User: The target is a GAF domain-containing protein from the fungal family Cryptococcaceae, possibly just one domain of it.

Target sequence: MTVPNTRIIKPLISGDNAPGFEELVEKASRTFGFLNLTILAWRAERGSLVRIYSTHPADYPVGGEKVMPPEAEWLQTVIIGQRPHTLWTADEIKRYYNDANEILAMGAGALLCVPVISEGKTLGALNFINKGYTEKDLKAMQELAPRAVASFEQLREEMDVHKETPVQG

Starting 72-residue minibinder: MSEYEKNLEALAKKFRKFMKRIENGEFDAQYVKIDYDGEPIYIYLFKENGKHMLKYDEEDEEFVELLKEFLK

Predicted starting complex, target first:
């Protein structure tokens, strides 16, 4: 294989968390804690969620994208309704997610999600998993969420010009 | 093997893992940021018509073709 005119000294391999959330994540840890925390960006034009921050990237990689069915209860609650989505017990998690084994294996007993809203528009959501949470914790999560707005607004734009190719062929 | 080739092999391994997760239904697509000396390279991995596809900035085509060789 020939790589003519290469300027590449050393490629860096990344799946890095989006910058600017570190202080928010630390405050969440001190205030109510979590076994797992992820941050999702809402892409309205695609109808999808993209994970931009993960405390456990091996299981929950940054950059993973899921297209949301328009009728999904979570989407209607969090993105459209701009309200928290709350699963307060392991049984609720199990009933809501058909394949909850990995979540439950980490010791999860609550899964709470709060929207990040700026000027009436949902930018994304913060997801918190712990052994349990209280209503006081949810209130703290809702008070914390606005701190994420500036960092969401600094996310990079999509590619300007693009091409597509099959991996094979 | 050069350090560059080792890094490219590691990247290819990561892409194979992402392709498996898309096949298994865990994701519909995966954005990959590659920290490249100079500017980052962004690749969008998705599935279309039963095939794994890469979407990339035109200026990164040479790198993408090199990555595809390591994915064989």
């Amino acid at each position: 294989m020939t790589v003519p005119n290469t300027r590449i000294i050393k490629p860096l391999i990344s799946g890095d968390n989006a910058p600017g959330f570190e202080e928010l994540v630390e405050k969440a840890s001190r205030t109510f804690g979590f076994l797992n925390l992820t941050i999702l960006a809402w892409r309205a034009e695609r109808g999808s969620l993209v994970r931009i921050y993960s405390t456990h990237p091996a299981d929950y990689p940054v950059g993973g994208e899921k297209v949301m069915p328009p009728e999904a209860e979570w989407l209607q609650t969090v993105i459209i309704g701009q309200r928290p989505h709350t699963l307060w017990t392991a049984d609720e998690i199990k009933r809501y997610y058909n394949d909850a084994n990995e979540i439950l294996a980490m010791g999860a007993g609550a899964l709470l999600c709060v929207p990040v809203i700026s000027e009436g528009k949902t930018l994304g959501a913060l997801n918190f998993i712990n052994k349990g949470y209280t209503e006081k914790d949810l209130k703290a999560m809702q008070e914390l969420a606005p701190r994420a707005v500036a960092s969401f607004e600094q996310l990079r734009e999509e590619m300007d010009v693009h091409k597509e190719t099959p991996v094979q062929g | 093997m050069s350090e560059y080739e080792k890094n490219l092999e590691a990247l290819a391994k990561k892409f194979r893992k992402f392709m498996k997760r898309i096949e298994n239904g865990e994701f519909d697509a995966q954005y990959v940021k590659i920290d490249y000396d100079g500017e980052p390279i962004y690749i969008y991995l998705f599935k279309e018509n039963g095939k794994h596809m890469l979407k990339y900035d035109e200026e990164d085509e040479e790198f993408v073709e090199l990555l595809k060789e390591f994915l064989k």

Where is the binding site?

Expert: The binder's first strand pairs with target Gly63 and Glu65, and its third with the target's tail, from Lys163 to Val167. All structures and binding effects here are computed estimates, untested by experiment.

User: The first trial is Tyr56Phe. The binder's tyrosine pairs backbones with target Lys163 and rests against Lys163, Glu164 and Thr165. Would you call the result a stronger or weaker binder?

Expert: Much weaker, by prediction. No reliable binding arrangement emerges. Only a hydroxyl is removed, which may suit these polar surroundings, but the contacts don't explain so large a loss.

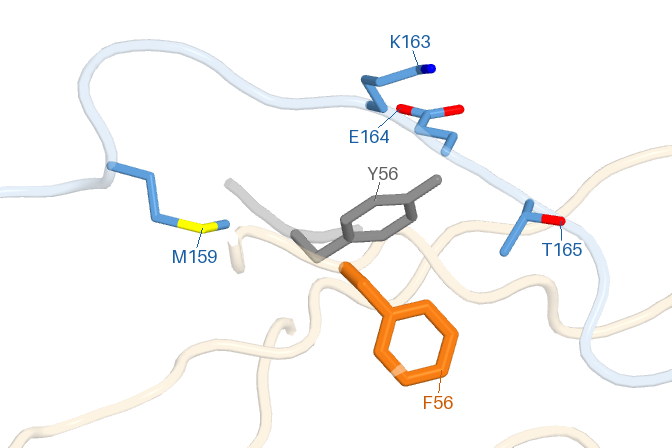
Tyr56Phe, overlaid on the earlier pose near target Lys163, Glu164 and Thr165, with the old side chain gray, the new orange and the target blue. Dashes in these pictures mark polar contacts in a single prediction; a bond that most other predictions lack is treated as absent in the text.

User: Pro40, in the binder's second strand, has no consistent target contact. Does the Pro40Thr variant hold on more tightly?

Expert: Seemingly not; its predicted grip loosens greatly, and the model cannot place it with confidence. Proline restricts the backbone, so it may help shape the binder.

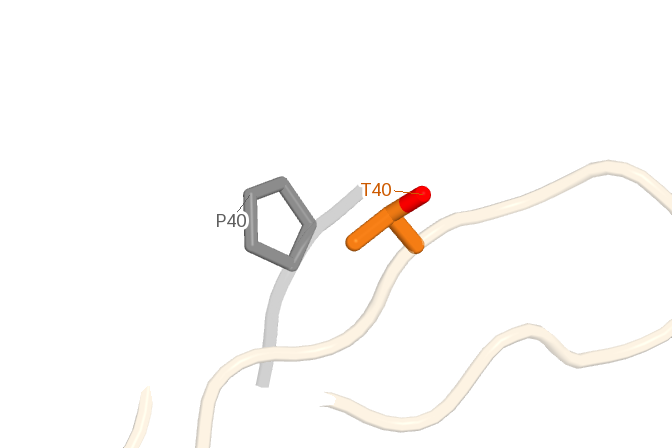
Pro40Thr, with no target residue close enough to draw.

User: Glu3, in the binder's first helix, also lacks a lasting contact. Is the interaction likely to be reinforced by Glu3Lys?

Expert: No, it is predicted to stay much as it is. Lysine finds no partner either, probably why reversing the charge matters little.

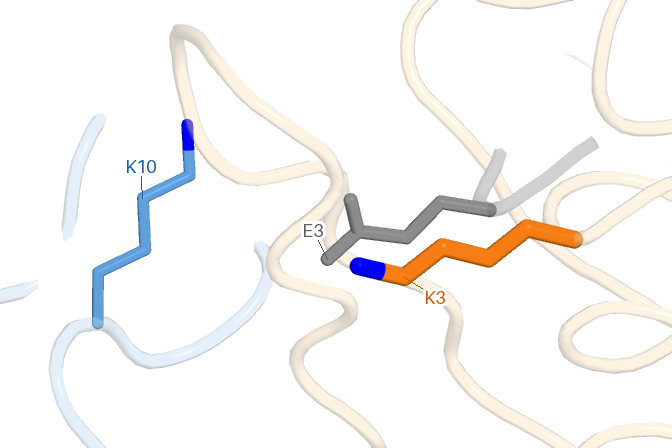
Glu3Lys near target Lys10.

User: Binder Gln30 hydrogen-bonds to the backbone of target Val62 and lies against Gly63. Would Gln30Phe bind more strongly or weakly?

Expert: More strongly, the predictions say, so it becomes the current lead. The ring settles on target Pro61 and Gly64. Proline and exposed glycine backbone offer a good surface for a flat aromatic group, plausibly outweighing the lost hydrogen bond.

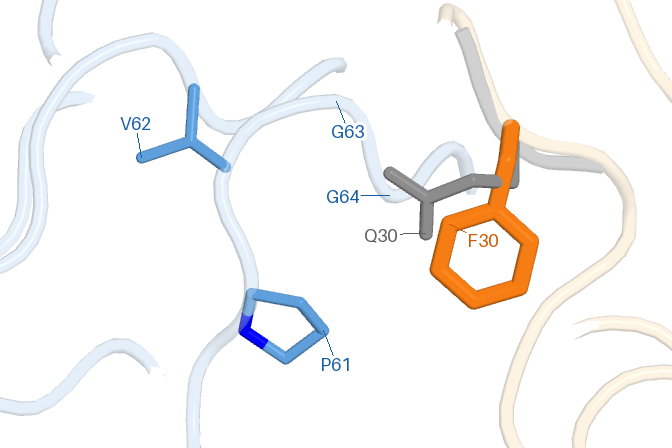
Gln30Phe beside target Pro61, Val62, Gly63 and Gly64.

User: Next come Val32Phe, Asp35Glu and Tyr36Ile together. Val32 grazes target Ile13, Asp35 pairs backbones with Lys10 and touches Leu12, and Tyr36 hydrogen-bonds to Arg7 and touches Ile9. Does this variant hold on more tightly?

Expert: Seemingly not; its modelled grip is far looser. Phe32 reaches target Ser14, but Glu35 loses Leu12, and Ile36 merely rests on Arg7. Binder Arg21 also loses its contacts. No single mutation can be blamed.

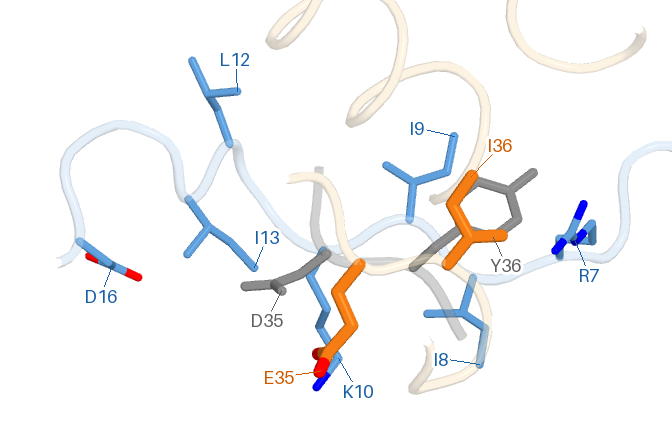
Asp35Glu and Tyr36Ile near target Arg7, Ile9, Lys10 and Leu12.

User: Binder Lys55 lies against target His162 and Glu164. Is the interaction likely to be reinforced by Lys55Glu?

Expert: No, it is predicted to be undermined. Glu55 touches target Glu164 and Pro166 and leaves His162. In this setting it puts an acid beside an acid with no compensating salt bridge, a possible cause.

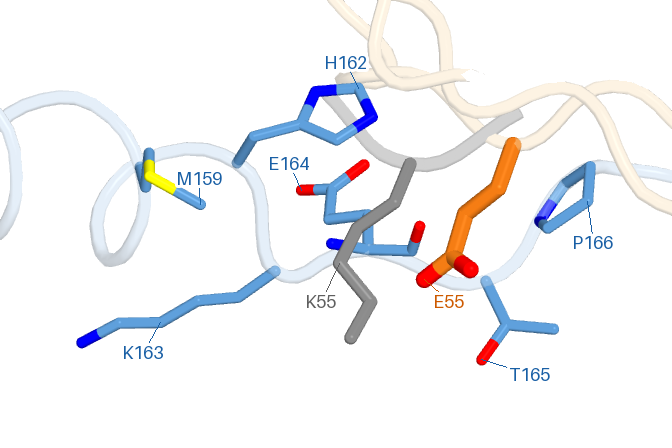
Lys55Glu near target His162, Glu164 and Pro166.

User: Back to binder Tyr56, lying along target Lys163 to Thr165. Would Tyr56Asp make a stronger or weaker binder?

Expert: Weaker, as modelled. Aspartate keeps no stable contact, and the binder shifts. Both replacements suggest that the whole tyrosine, ring and hydroxyl, suits this spot, though why phenylalanine fares worse is unclear.

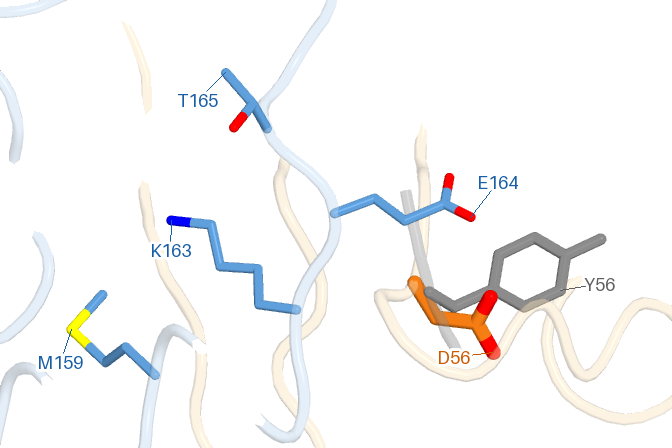
Tyr56Asp near target Lys163, Glu164 and Thr165.

User: Binder Leu54 pairs backbones with target Thr165 and touches Val167. Does Leu54Phe hold on more tightly?

Expert: Seemingly not; its computed grip stays similar. Phenylalanine keeps both contacts, so either hydrophobic side chain appears to serve. The current lead retains leucine.

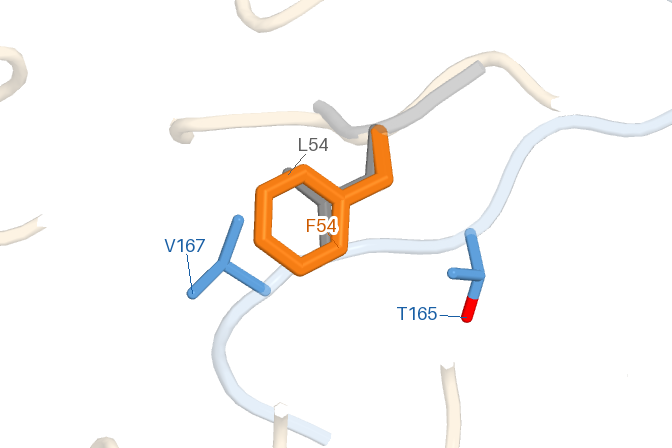
Leu54Phe beside target Thr165 and Val167.

User: Binder Arg21 hydrogen-bonds to the backbone of target Ala58 and Asp59 and leans on Pro61. Is Arg21Asn likely to reinforce the interaction?

Expert: No, the expected effect is to undermine it. Asparagine makes no lasting contact, probably because it is too short to reach from the first helix.

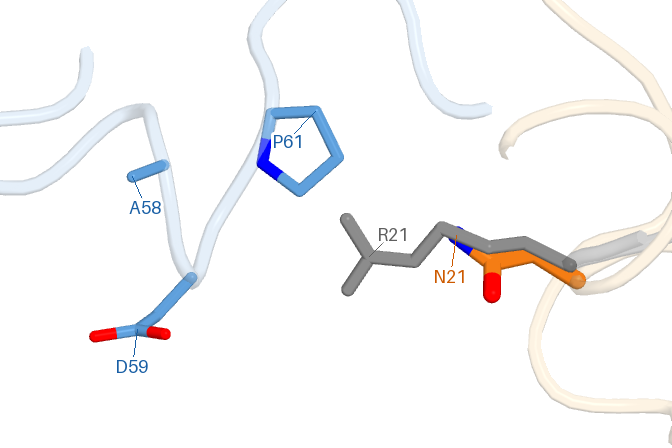
Arg21Asn near target Ala58, Asp59 and Pro61.

User: Tyr44, in the binder's second strand, hydrogen-bonds to target Glu65. Would you call Tyr44Arg stronger or weaker?

Expert: Stronger by prediction, and it becomes the current lead. Arginine forms a salt bridge with Glu65, which seems to outweigh lying against the like-charged target Arg46. Binder Tyr31 and Tyr42 gain contact with target Met159 and Leu155, respectively. Binder Arg21 loses its contacts, so those appear dispensable here.

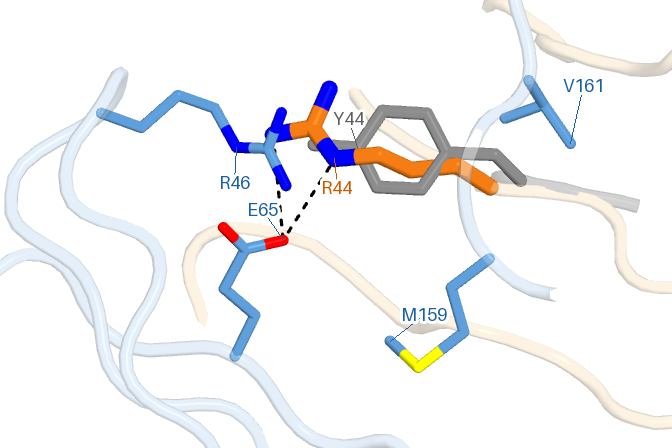
Tyr44Arg beside target Arg46 and Glu65.

User: Now take Tyr31Arg, Glu58Arg and Glu69Lys. Tyr31 hydrogen-bonds to target Arg46, touches Val50 and Met159, and pairs backbones with Gly63. Glu58 touches Lys163, and Glu69 brushes Met1. Does the variant hold on more tightly?

Expert: Seemingly not; its predicted grip loosens sharply. Arg31 keeps the backbone pairing but loses the other contacts and sits near positively charged target Arg43. Arg58 only skims His162, while Lys69 rests on Met1. Lost aromatic packing and charge repulsion are plausible causes, though the mutations aren't separated.

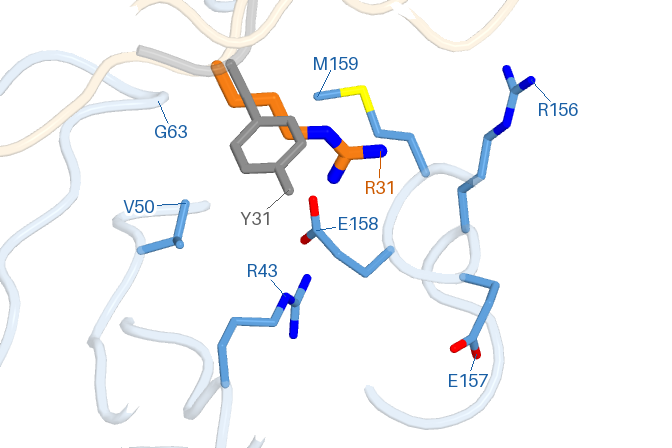
Tyr31Arg near target Arg43, Val50, Gly63 and Met159.

User: Consider Lys33Arg, Lys55Glu and Lys72Gln. Lys33 grazes target Pro19 and nearby residues, and Lys72 has no regular partner. Lys55 now touches Val161 and His162 and forms a salt bridge with Glu164. Is the interaction likely to be reinforced?

Expert: Yes, reinforcement is predicted, making this the current lead. Arg33 rests on target Pro19 and forms a salt bridge with Glu158, and Gln72 hydrogen-bonds to Val167's backbone. Glu55 remains near Glu164 but now forms a salt bridge with target Arg46. That may offset the repulsion it met earlier, or the other mutations may cover its cost; the credit belongs to the set.

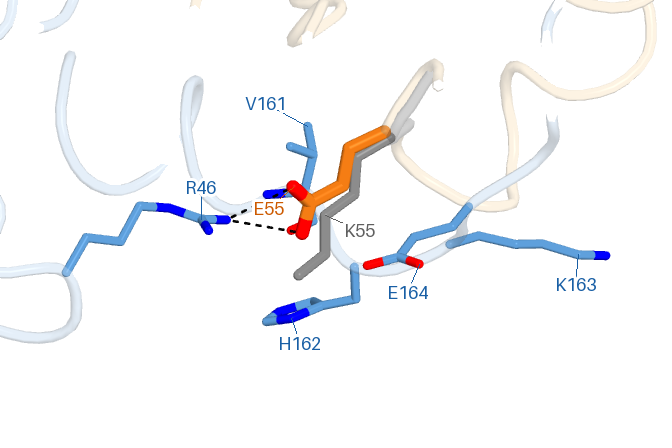
Lys55Glu near target Arg46, Val161, His162 and Glu164.

User: What about Glu3Asp, Arg44Val and Glu62Met? Glu3 and Glu62 only brush target Lys10 and Pro4, respectively, while Arg44 lies against Arg46 and bridges to Glu65. Stronger or weaker?

Expert: Far weaker, as computed. Asp3 and Met62 make no steady contact, and Val44 just grazes target Val161. The salt bridges from binder positions 33, 44 and 55 all vanish. Arg44Val is the likeliest cause, though it isn't isolated.

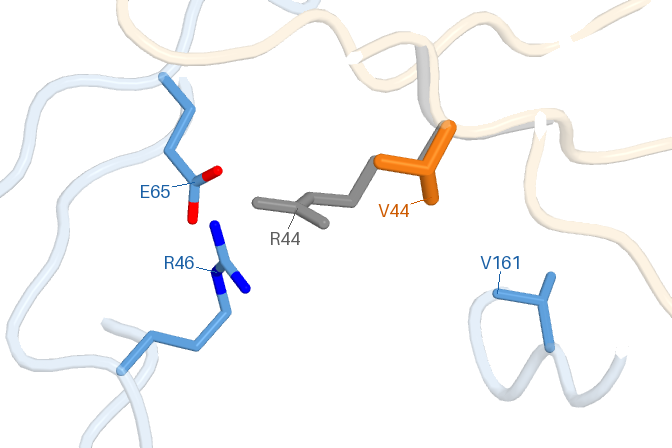
Arg44Val near target Arg46, Glu65 and Val161.

User: Binder Asn7 sits against target Pro11. Does Asn7Asp hold on more tightly?

Expert: Seemingly not; the modelled grip stays similar, so Asn7 remains. Aspartate touches target Leu12 and hydrogen-bonds to its backbone, while binder Asp35 loses Leu12, perhaps an even exchange.

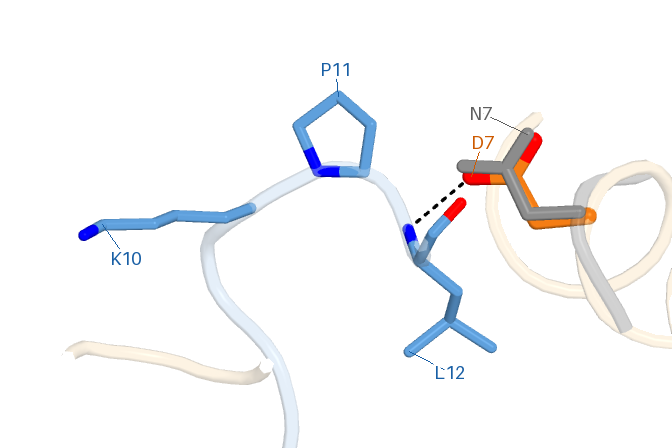
Asn7Asp beside target Pro11 and Leu12.

User: Asp37, in a binder loop, touches target Ile9. Is Asp37Ile likely to reinforce the interaction?

Expert: No, it is expected to leave it about the same. Isoleucine only skims target Ile8 and Lys10, apparently burying too little surface to help.

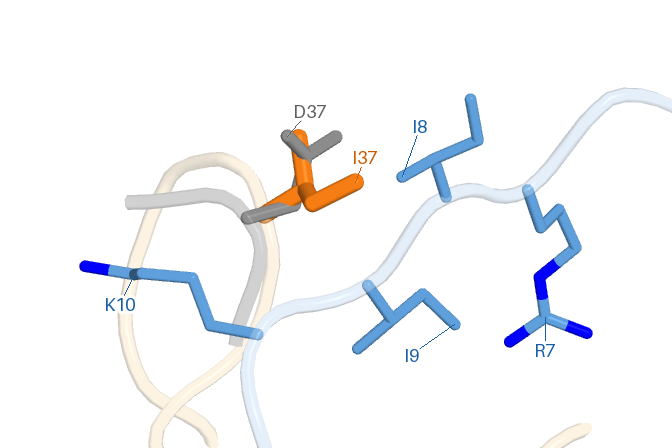
Asp37Ile near target Ile8, Ile9 and Lys10.

User: Take Lys14Leu, Phe27Thr and Glu58Gln together. Lys14 hydrogen-bonds to target Ser14's backbone, Phe27 covers Pro61, Gly64 and Lys66, and Glu58 touches Lys163. Stronger or weaker?

Expert: Weaker, according to the predictions. Leu14 touches target Ile13, Thr27 hydrogen-bonds to Glu65's backbone, and Gln58 uses its own backbone to bond with Lys163. These may not repay the lost aromatic cover, but the individual effects are unknown.

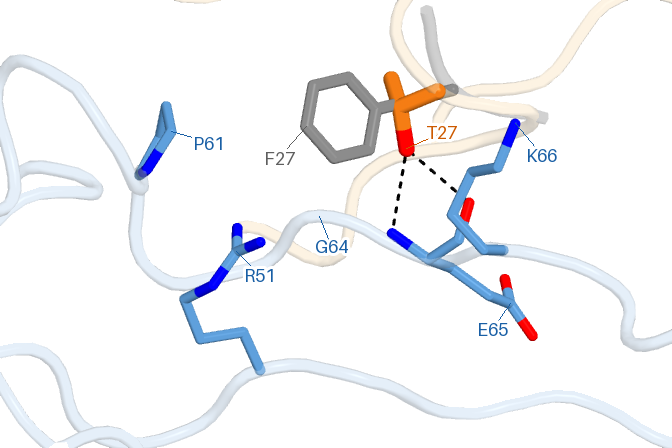
Phe27Thr near target Pro61, Gly64, Glu65 and Lys66.

User: Another trial combines Glu5Tyr, Leu11Ile and Tyr36Ile. All three original residues make only glancing contact: Glu5 with target Met1, Leu11 with Ser14, and Tyr36 with Arg7, Ile8 and Pro11. Does this variant hold on more tightly?

Expert: Seemingly not; its predicted grip stays similar, and the mutations are not kept. Tyr5 finds no partner, Ile11 touches target Leu12, and Ile36 rests on Arg7. Tyr36Ile is thus tolerated here, hinting that its companions caused the earlier loss, although the background differs.

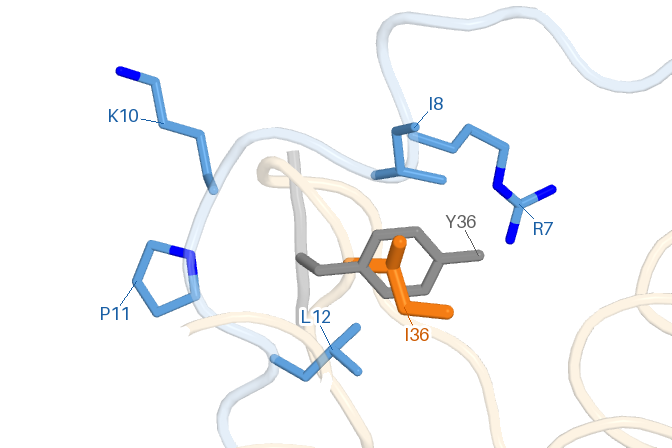
Tyr36Ile near target Arg7, Ile8 and Pro11.

User: Which design is best overall?

Expert: The one carrying Gln30Phe, Lys33Arg, Tyr44Arg, Lys55Glu and Lys72Gln. It is predicted to bind far better than the start, with a confidently modelled interface.

Final sequence: MSEYEKNLEALAKKFRKFMKRIENGEFDAFYVRIDYDGEPIYIRLFKENGKHMLEYDEEDEEFVELLKEFLQ

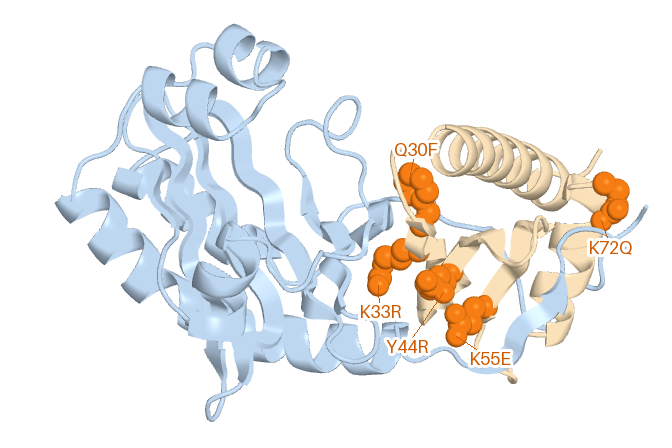
The final complex, with the target pale blue, the binder pale orange and side chains that differ from the start as orange spheres.

User: What does this target want from a binder?

Expert: The predictions favor two stretches of backbone pairing: binder residues 28, 29 and 31 with target Glu65 and Gly63, and binder residues 52, 54 and 56 with the target's tail. Position 56 favors tyrosine, while 54 accepts leucine or phenylalanine against target Val167.

They also favor phenylalanine at 30 over target Pro61 and Gly64, and arginine at 44 facing Glu65. Support for binder Phe27 and Tyr31 comes from combined mutations, so it is less direct. The same applies to Arg33, Glu55 and Gln72, which meet target Glu158, Arg46 and the Val167 backbone, respectively.

Avoid replacing binder Tyr56 or Pro40, shortening Arg21 while it reaches the target, or placing an acid at 55 without a positive partner. Small side chains at 27 or 44 and a positive charge at 31 also look risky. Swaps at lightly engaged positions such as 3, 7 and 37 bring little predicted change.